# Varying a minibinder against FliW

The binder covers a surface of strands and loops on FliW, a flagellar assembly factor from Paenibacillus, where aromatic and aliphatic side chains lie among several glutamates. Every verdict on binding here comes from a prediction, and the structures too are computed rather than measured.

The target sequence: MLEQLNGKAFNLNGSILAFENYNQYELQHIEGMEFAYFQSLDDENIGFVVGVPFVHFKDYTFELSLDDIDQLALSSEEEALVLCIVTVREPFEASTMNLMAPIIINIQNLNGRQIVLPPKYDYNIKTPLFDKSNK

The starting binder, 84 residues long: MSSSEEGFHSRKEVNEAFRNADLEKLEAFYRRLLKAHPDIPPEPFETPEELGMAIQRAMYKIDEKREKLVREKYGEKGYEAARQ

Binder helix 1 meets target F92 and F130, while helix 2 lies against target I30, E31 and Y37. Helix 3 runs from target F92 past V88 to A18 and F19, and helix 4 covers target L17 and V116. Each variant is made from the baseline, the best design so far, and compared with it. All mutations are in the binder.

## K25→D/R66→Y

Is K25→D/R66→Y a predicted gain, loss or wash?

A loss. In the baseline, binder K25 lies against target E31, and binder R66 touches target F19, F48, I85 and T87. The variant cannot be placed reliably. Charge repulsion at 25 or a rigid ring at 66 could be responsible.

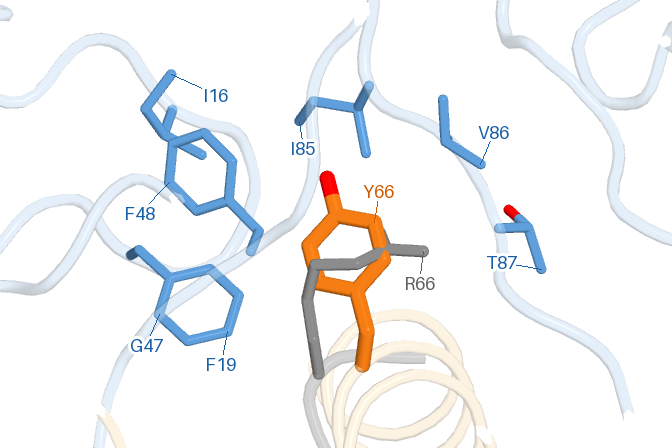
R66→Y laid onto the earlier pose, with the old side chain gray, the new one orange, and target residues including F19, F48 and T87 blue. Dashes in these pictures mark polar contacts in a single prediction; the text goes by what most predictions agree on, which may be fewer bonds.

## A36→R/H37→F

Does A36→R/H37→F bring stronger predicted binding than the baseline?

No, predicted binding weakens. Binder A36 originally touches target E44, and binder H37 hydrogen-bonds to target Y37. Phenylalanine cannot make that bond, but with the new pose uncertain, neither mutation can be singled out.

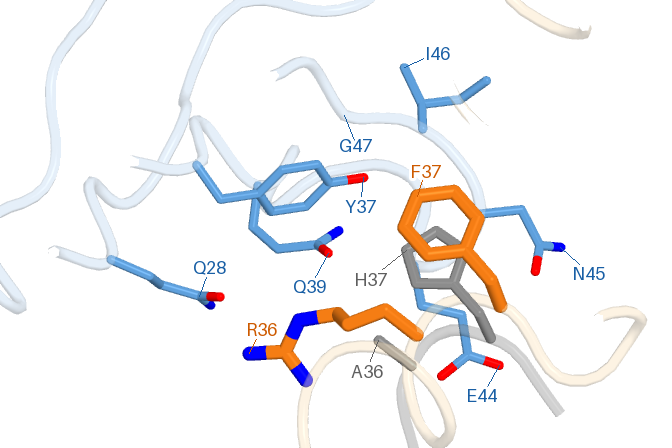
A36→R/H37→F beside target Y37, E44 and N45.

## E5→L/K25→E

Does E5→L/K25→E tend to improve or spoil modelled binding?

It tends to spoil it. Binder E5 has no steady partner to lose, and the variant has no dependable pose. This is the second acid to replace binder K25, suggesting repulsion from target E31, though neither is tested alone.

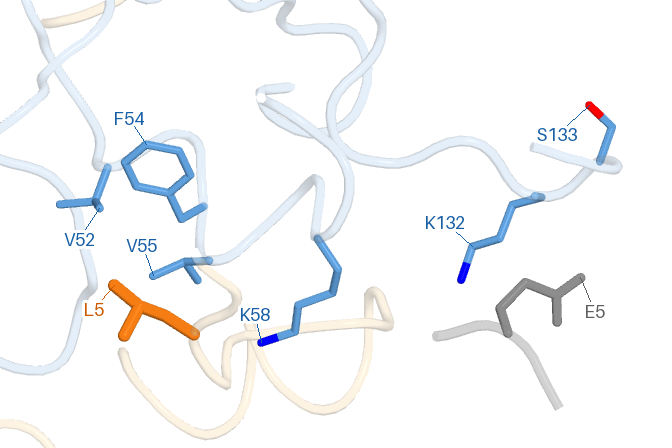
E5→L overlaid on the earlier pose, near target F54, V55 and K58.

## S2→D/H37→Y

What is the predicted consequence of S2→D/H37→Y for target engagement?

Probably weaker engagement. Binder S2 makes no lasting contact, whereas binder H37 meets target Y37 and N45. A larger ring may fit poorly there, although the variant's placement is too uncertain to tell.

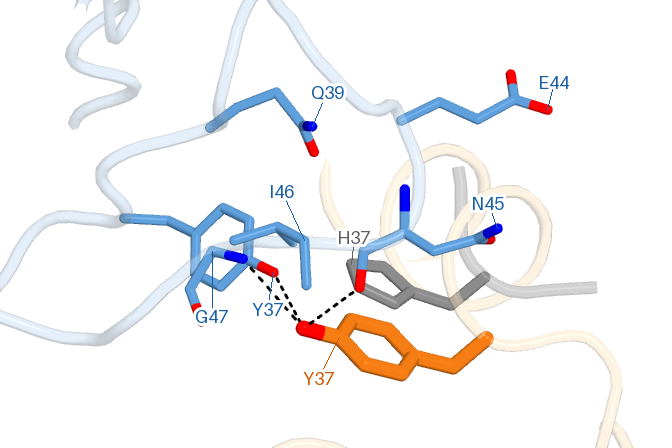
H37→Y with target Y37, Q39 and N45.

## R66→Q

If the baseline acquires R66→Q, which way is binding expected to move?

Downward, most likely. No trustworthy pose emerges, but this lone mutation shows that binder R66 matters. Its long, flexible, positively charged side chain may suit the site by target F19 better than glutamine or tyrosine does.

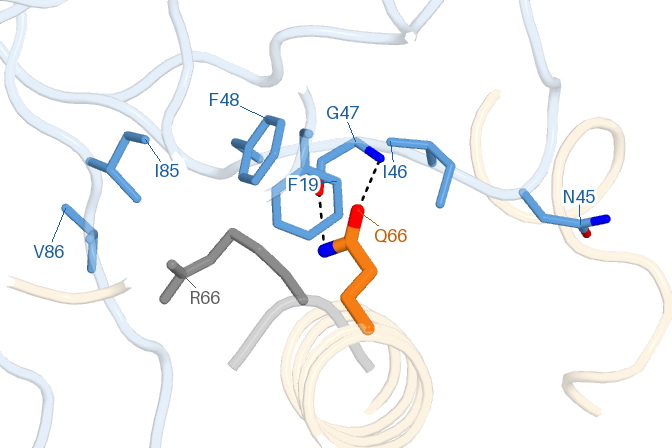
R66→Q among target F19, F48 and I85.

## F29→I/M59→W

Does F29→I/M59→W compute as a gain, a loss or a wash?

A loss. Binder F29 and M59 both rest on target I30, with the methionine also reaching target V49, V88 and F92. The new contacts are unresolved. Isoleucine may leave a gap, or tryptophan may overfill this hydrophobic patch.

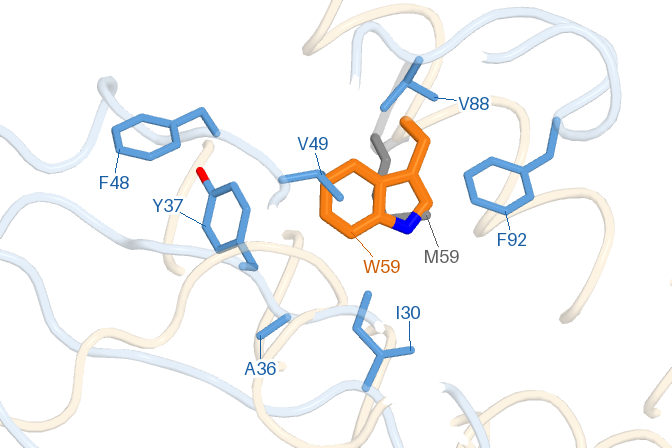
M59→W laid onto the earlier pose, among target I30, V49 and V88.

## F8→I/E67→P

Is F8→I/E67→P predicted to strengthen binding?

No, to weaken it. Binder F8 only grazes target H56, while binder E67 forms salt bridges with target R89 and K126. Proline may disrupt helix 3, though there is no reliable complex to confirm it. The starting design remains the baseline.

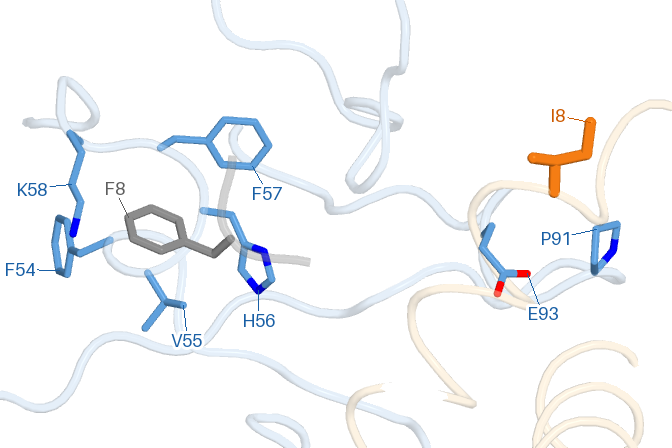
F8→I overlaid on the earlier pose, near target V55, H56 and F57.

## H9→K/Q56→L

Would H9→K/Q56→L improve or spoil predicted binding?

It improves it, and this variant becomes the baseline. Binder L56 keeps the glutamine's contact with target F92 and adds target M33, while position 9 still only brushes target F130. Leucine plausibly suits those nonpolar neighbours, but its effect is not isolated. The gain comes despite binder R66 losing its hydrogen bond to target T87, and binder E67 its salt bridge to target K126.

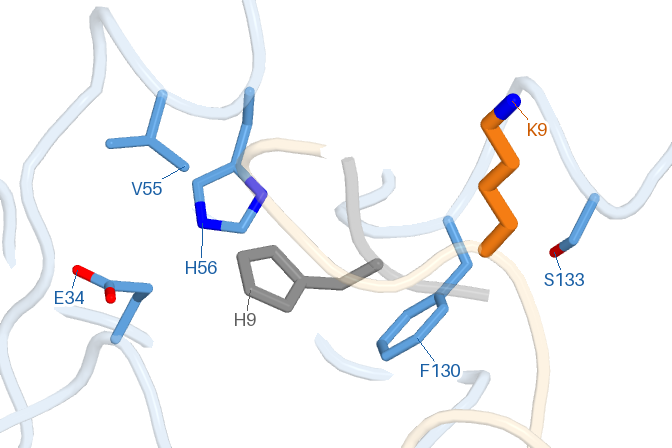
H9→K near target H56 and F130.

## A21→R/R32→N

What should A21→R/R32→N do to modelled engagement?

Probably weaken it greatly. Binder A21 sits against target E31, and binder R32 pairs with target E26 and touches Q28. Arginine may crowd the loop at 21, but without a credible pose the cause stays open.

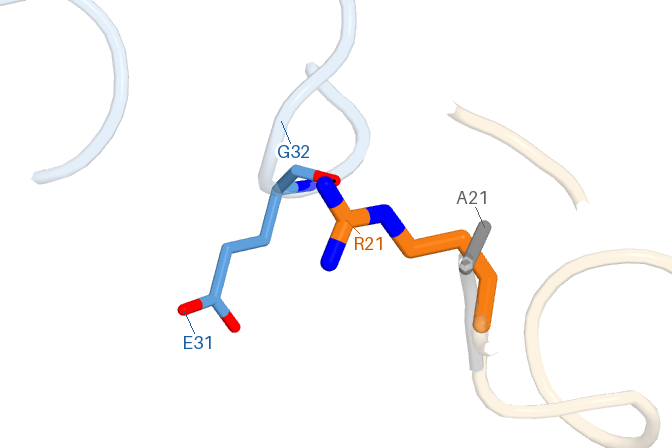
A21→R beside target E31 and G32.

## L26→F

With L26→F in the baseline, where does predicted binding go?

Sharply downward. Binder L26, in helix 2, lies against target E31, and the variant finds no convincing placement. Both side chains are hydrophobic, so size or shape is the likelier problem.

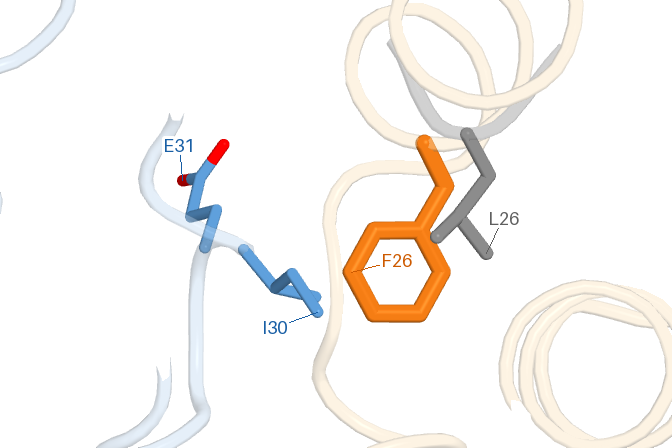
L26→F beside target I30 and E31.

## S10→W/D22→Y

Gain, loss or wash: what is the prediction for S10→W/D22→Y?

A large loss. Binder S10 skims target E93 and F130, and binder D22 touches target E31. Either loop position may be unable to accommodate a bulky ring, though the resulting arrangement is unclear.

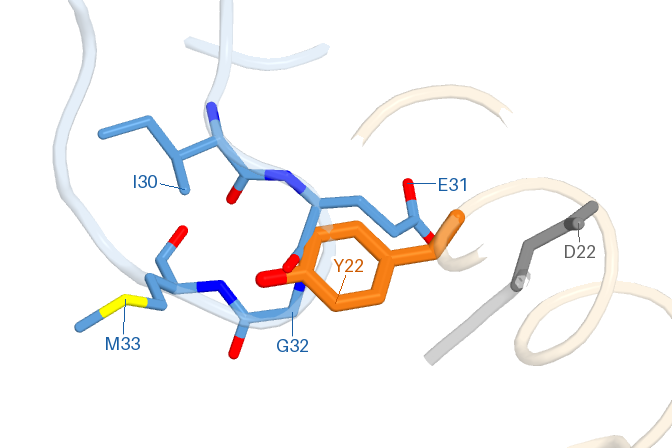
D22→Y laid onto the earlier pose, near target E31, G32 and M33.

## D63→S

Does D63→S give stronger computed binding than the baseline?

Yes, much stronger, and it is carried forward. Like the aspartate, binder S63 touches target V88 and hydrogen-bonds to its backbone, but it also contacts target T87. A small, neutral hydroxyl is probably easier to bury against this strand than a carboxylate. Elsewhere, binder R66 gains a hydrogen bond to the backbone of target L17.

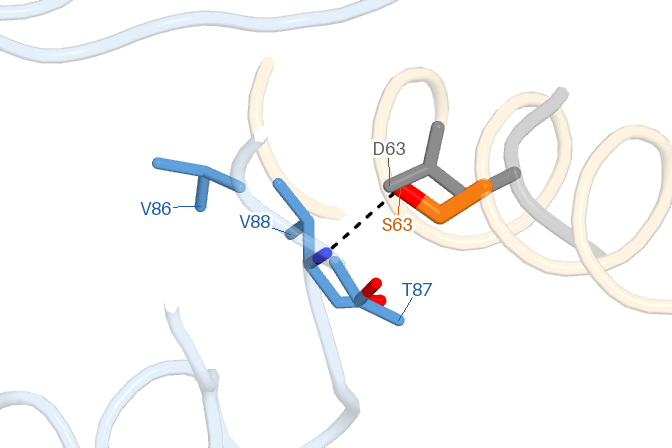
D63→S against target V86, T87 and V88.

## R32→L/M59→L

Is R32→L/M59→L expected to help or harm binding?

To help it, and both mutations join the baseline. Binder L32 gives up arginine's salt bridge to target E26 and hydrogen bond to Q39, resting on target Q28, Y37 and Q39. Binder L59 trades target I30 for Y37 while keeping V49 and V88. Nonpolar packing around that tyrosine may explain the gain, but the two contributions cannot be separated.

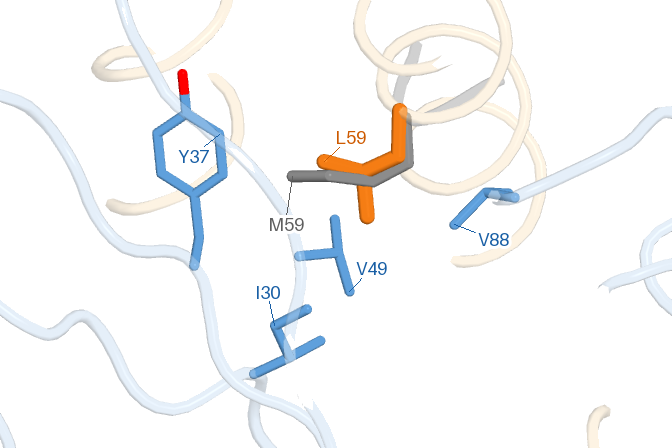
M59→L among target I30, Y37, V49 and V88.

## S10→E/A36→R

What engagement is predicted after S10→E/A36→R?

Probably weaker engagement. Binder position 10 stays marginal, now with an acid near target E93. Binder R36 presses on target Q39 and E44, which alanine only grazes, but binder L32 loses target Y37 and Q39. Both variants containing R36 fare worse, so it may disturb neighbouring packing, though it is never tested alone.

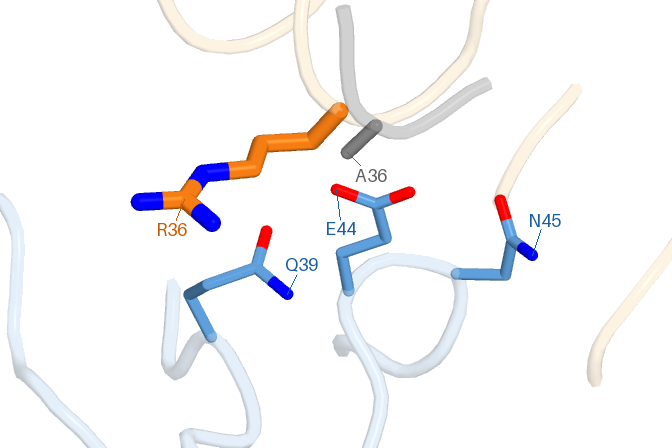
A36→R beside target Q39, E44 and N45.

## E5→I/R83→T

Supposing the baseline takes on E5→I/R83→T, which way does modelled binding move?

Probably nowhere, so the baseline stands. Binder I5 finds a new contact with target V55. Binder T83 keeps target V116 but loses arginine's contacts with P118, P119 and the L117 backbone. The effects may cancel, or both may be minor.

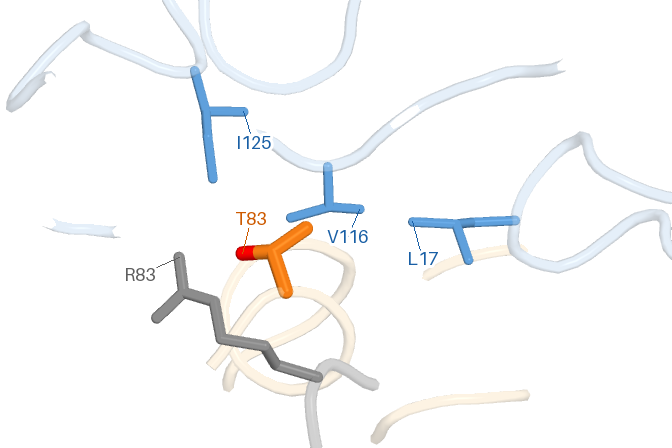
R83→T near target L17, V116 and I125, with the old binder laid onto the new pose.

## K25→R

Is the prediction for K25→R a gain, a loss or a wash?

A wash, so lysine stays. Binder R25 keeps the salt bridge to target E3 and adds one to E31, while binder R11 and D22 lose backbone hydrogen bonds to the target. Either positive side chain seems to suit this acidic spot.

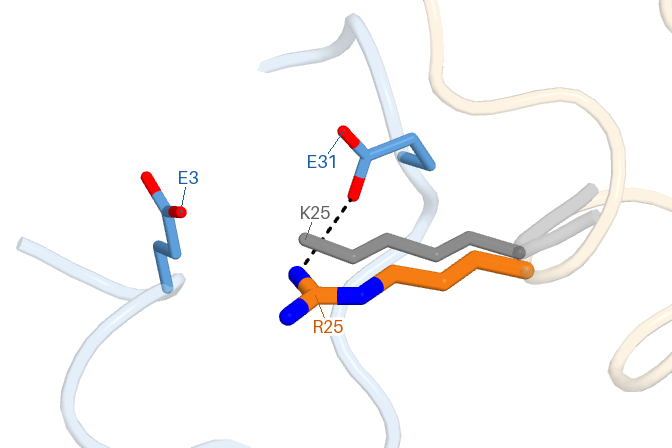
K25→R with target E3 and E31.

## E6→D/R11→L

Does E6→D/R11→L raise predicted binding above the baseline?

No, it roughly matches the baseline and is not kept. Binder D6 gains a salt bridge to target K58. Binder L11 touches target F92 and E93 but lacks arginine's salt bridge and backbone hydrogen bond to E93. This edge appears to tolerate different chemistry.

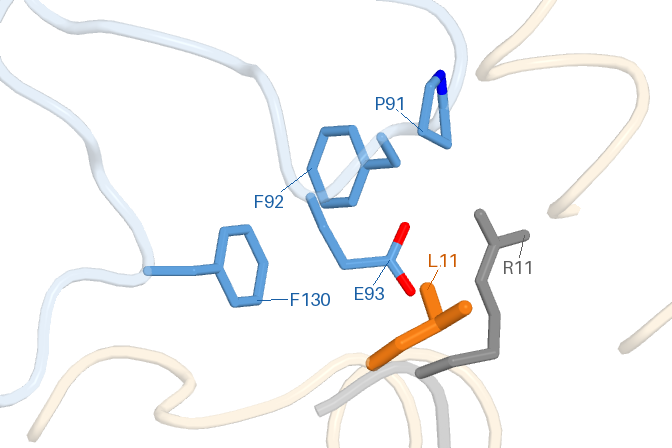
R11→L near target F92, E93 and F130.

## F8→L/L33→F

Does F8→L/L33→F tend to improve or spoil computed binding?

It tends to spoil it. Binder position 8 shifts from target F130 to M33. Binder F33 still meets target Y37, but neighbouring binder L32 loses target Y37 and Q39. Crowding by the new ring is one possible reason.

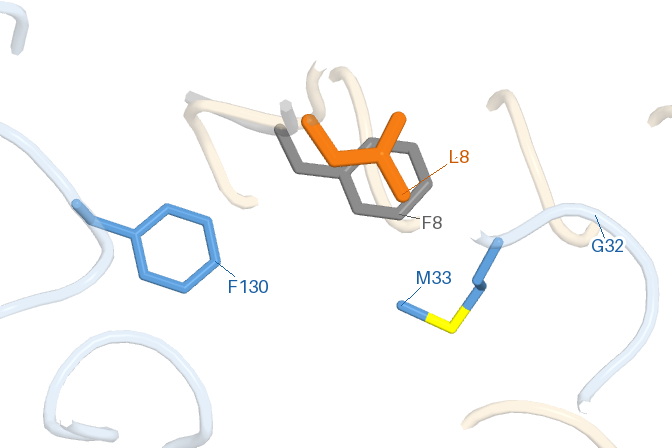
F8→L with target G32, M33 and F130.

## D22→Q/S63→F

What is the expected effect of D22→Q/S63→F on engagement?

Probably far weaker engagement. In the baseline, binder D22 has a backbone hydrogen bond with target E31, and binder S63 bonds to the backbone of target V88. The variant cannot be positioned with confidence. Phenylalanine lacks the hydroxyl and may clash, though the loop mutation could also contribute.

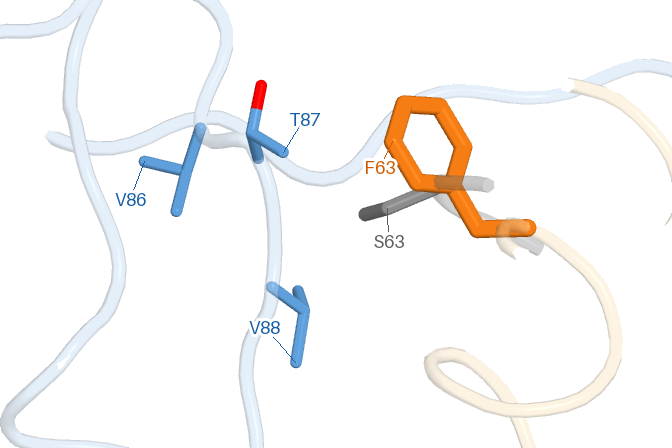
S63→F against target V86, T87 and V88.

## What does FliW want from a binder?

The best design carries H9→K/R32→L/Q56→L/M59→L/D63→S. It has a confidently modelled interface and is predicted to bind far better than the start.

Its sequence: MSSSEEGFKSRKEVNEAFRNADLEKLEAFYRLLLKAHPDIPPEPFETPEELGMAILRALYKISEKREKLVREKYGEKGYEAARQ

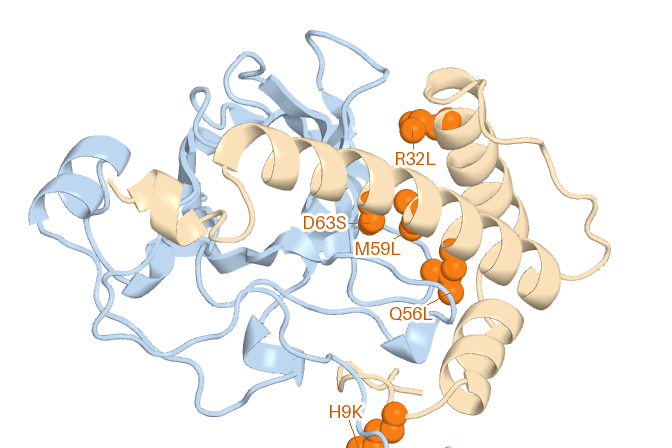
The final complex, with the target pale blue, the binder pale orange and side chains that differ from the start as orange spheres.

The predictions most clearly favor a small, neutral hydrogen-bonding residue at binder position 63, against target T87 and V88. They also favor leucines at binder 32 and 59 around target Y37, and at binder 56 beside target F92, although that evidence comes from paired mutations.

They favor keeping binder R66 by target L17 and F19, and binder L26 by target E31. Less directly, they support a positive charge at binder 25 and retaining binder A21, D22, F29, L33, A36 and H37. Binder positions 5, 6, 11 and 83 look more forgiving.

The changes to avoid, on these predictions, are acids at binder 25, arginine at 21 or 36, proline in helix 3, and larger aromatic side chains at binder 22, 26, 33, 37, 59, 63 or 66. Every variant that introduces a new aromatic side chain ranks lower, which suggests that this surface rewards a close fit more than added bulk.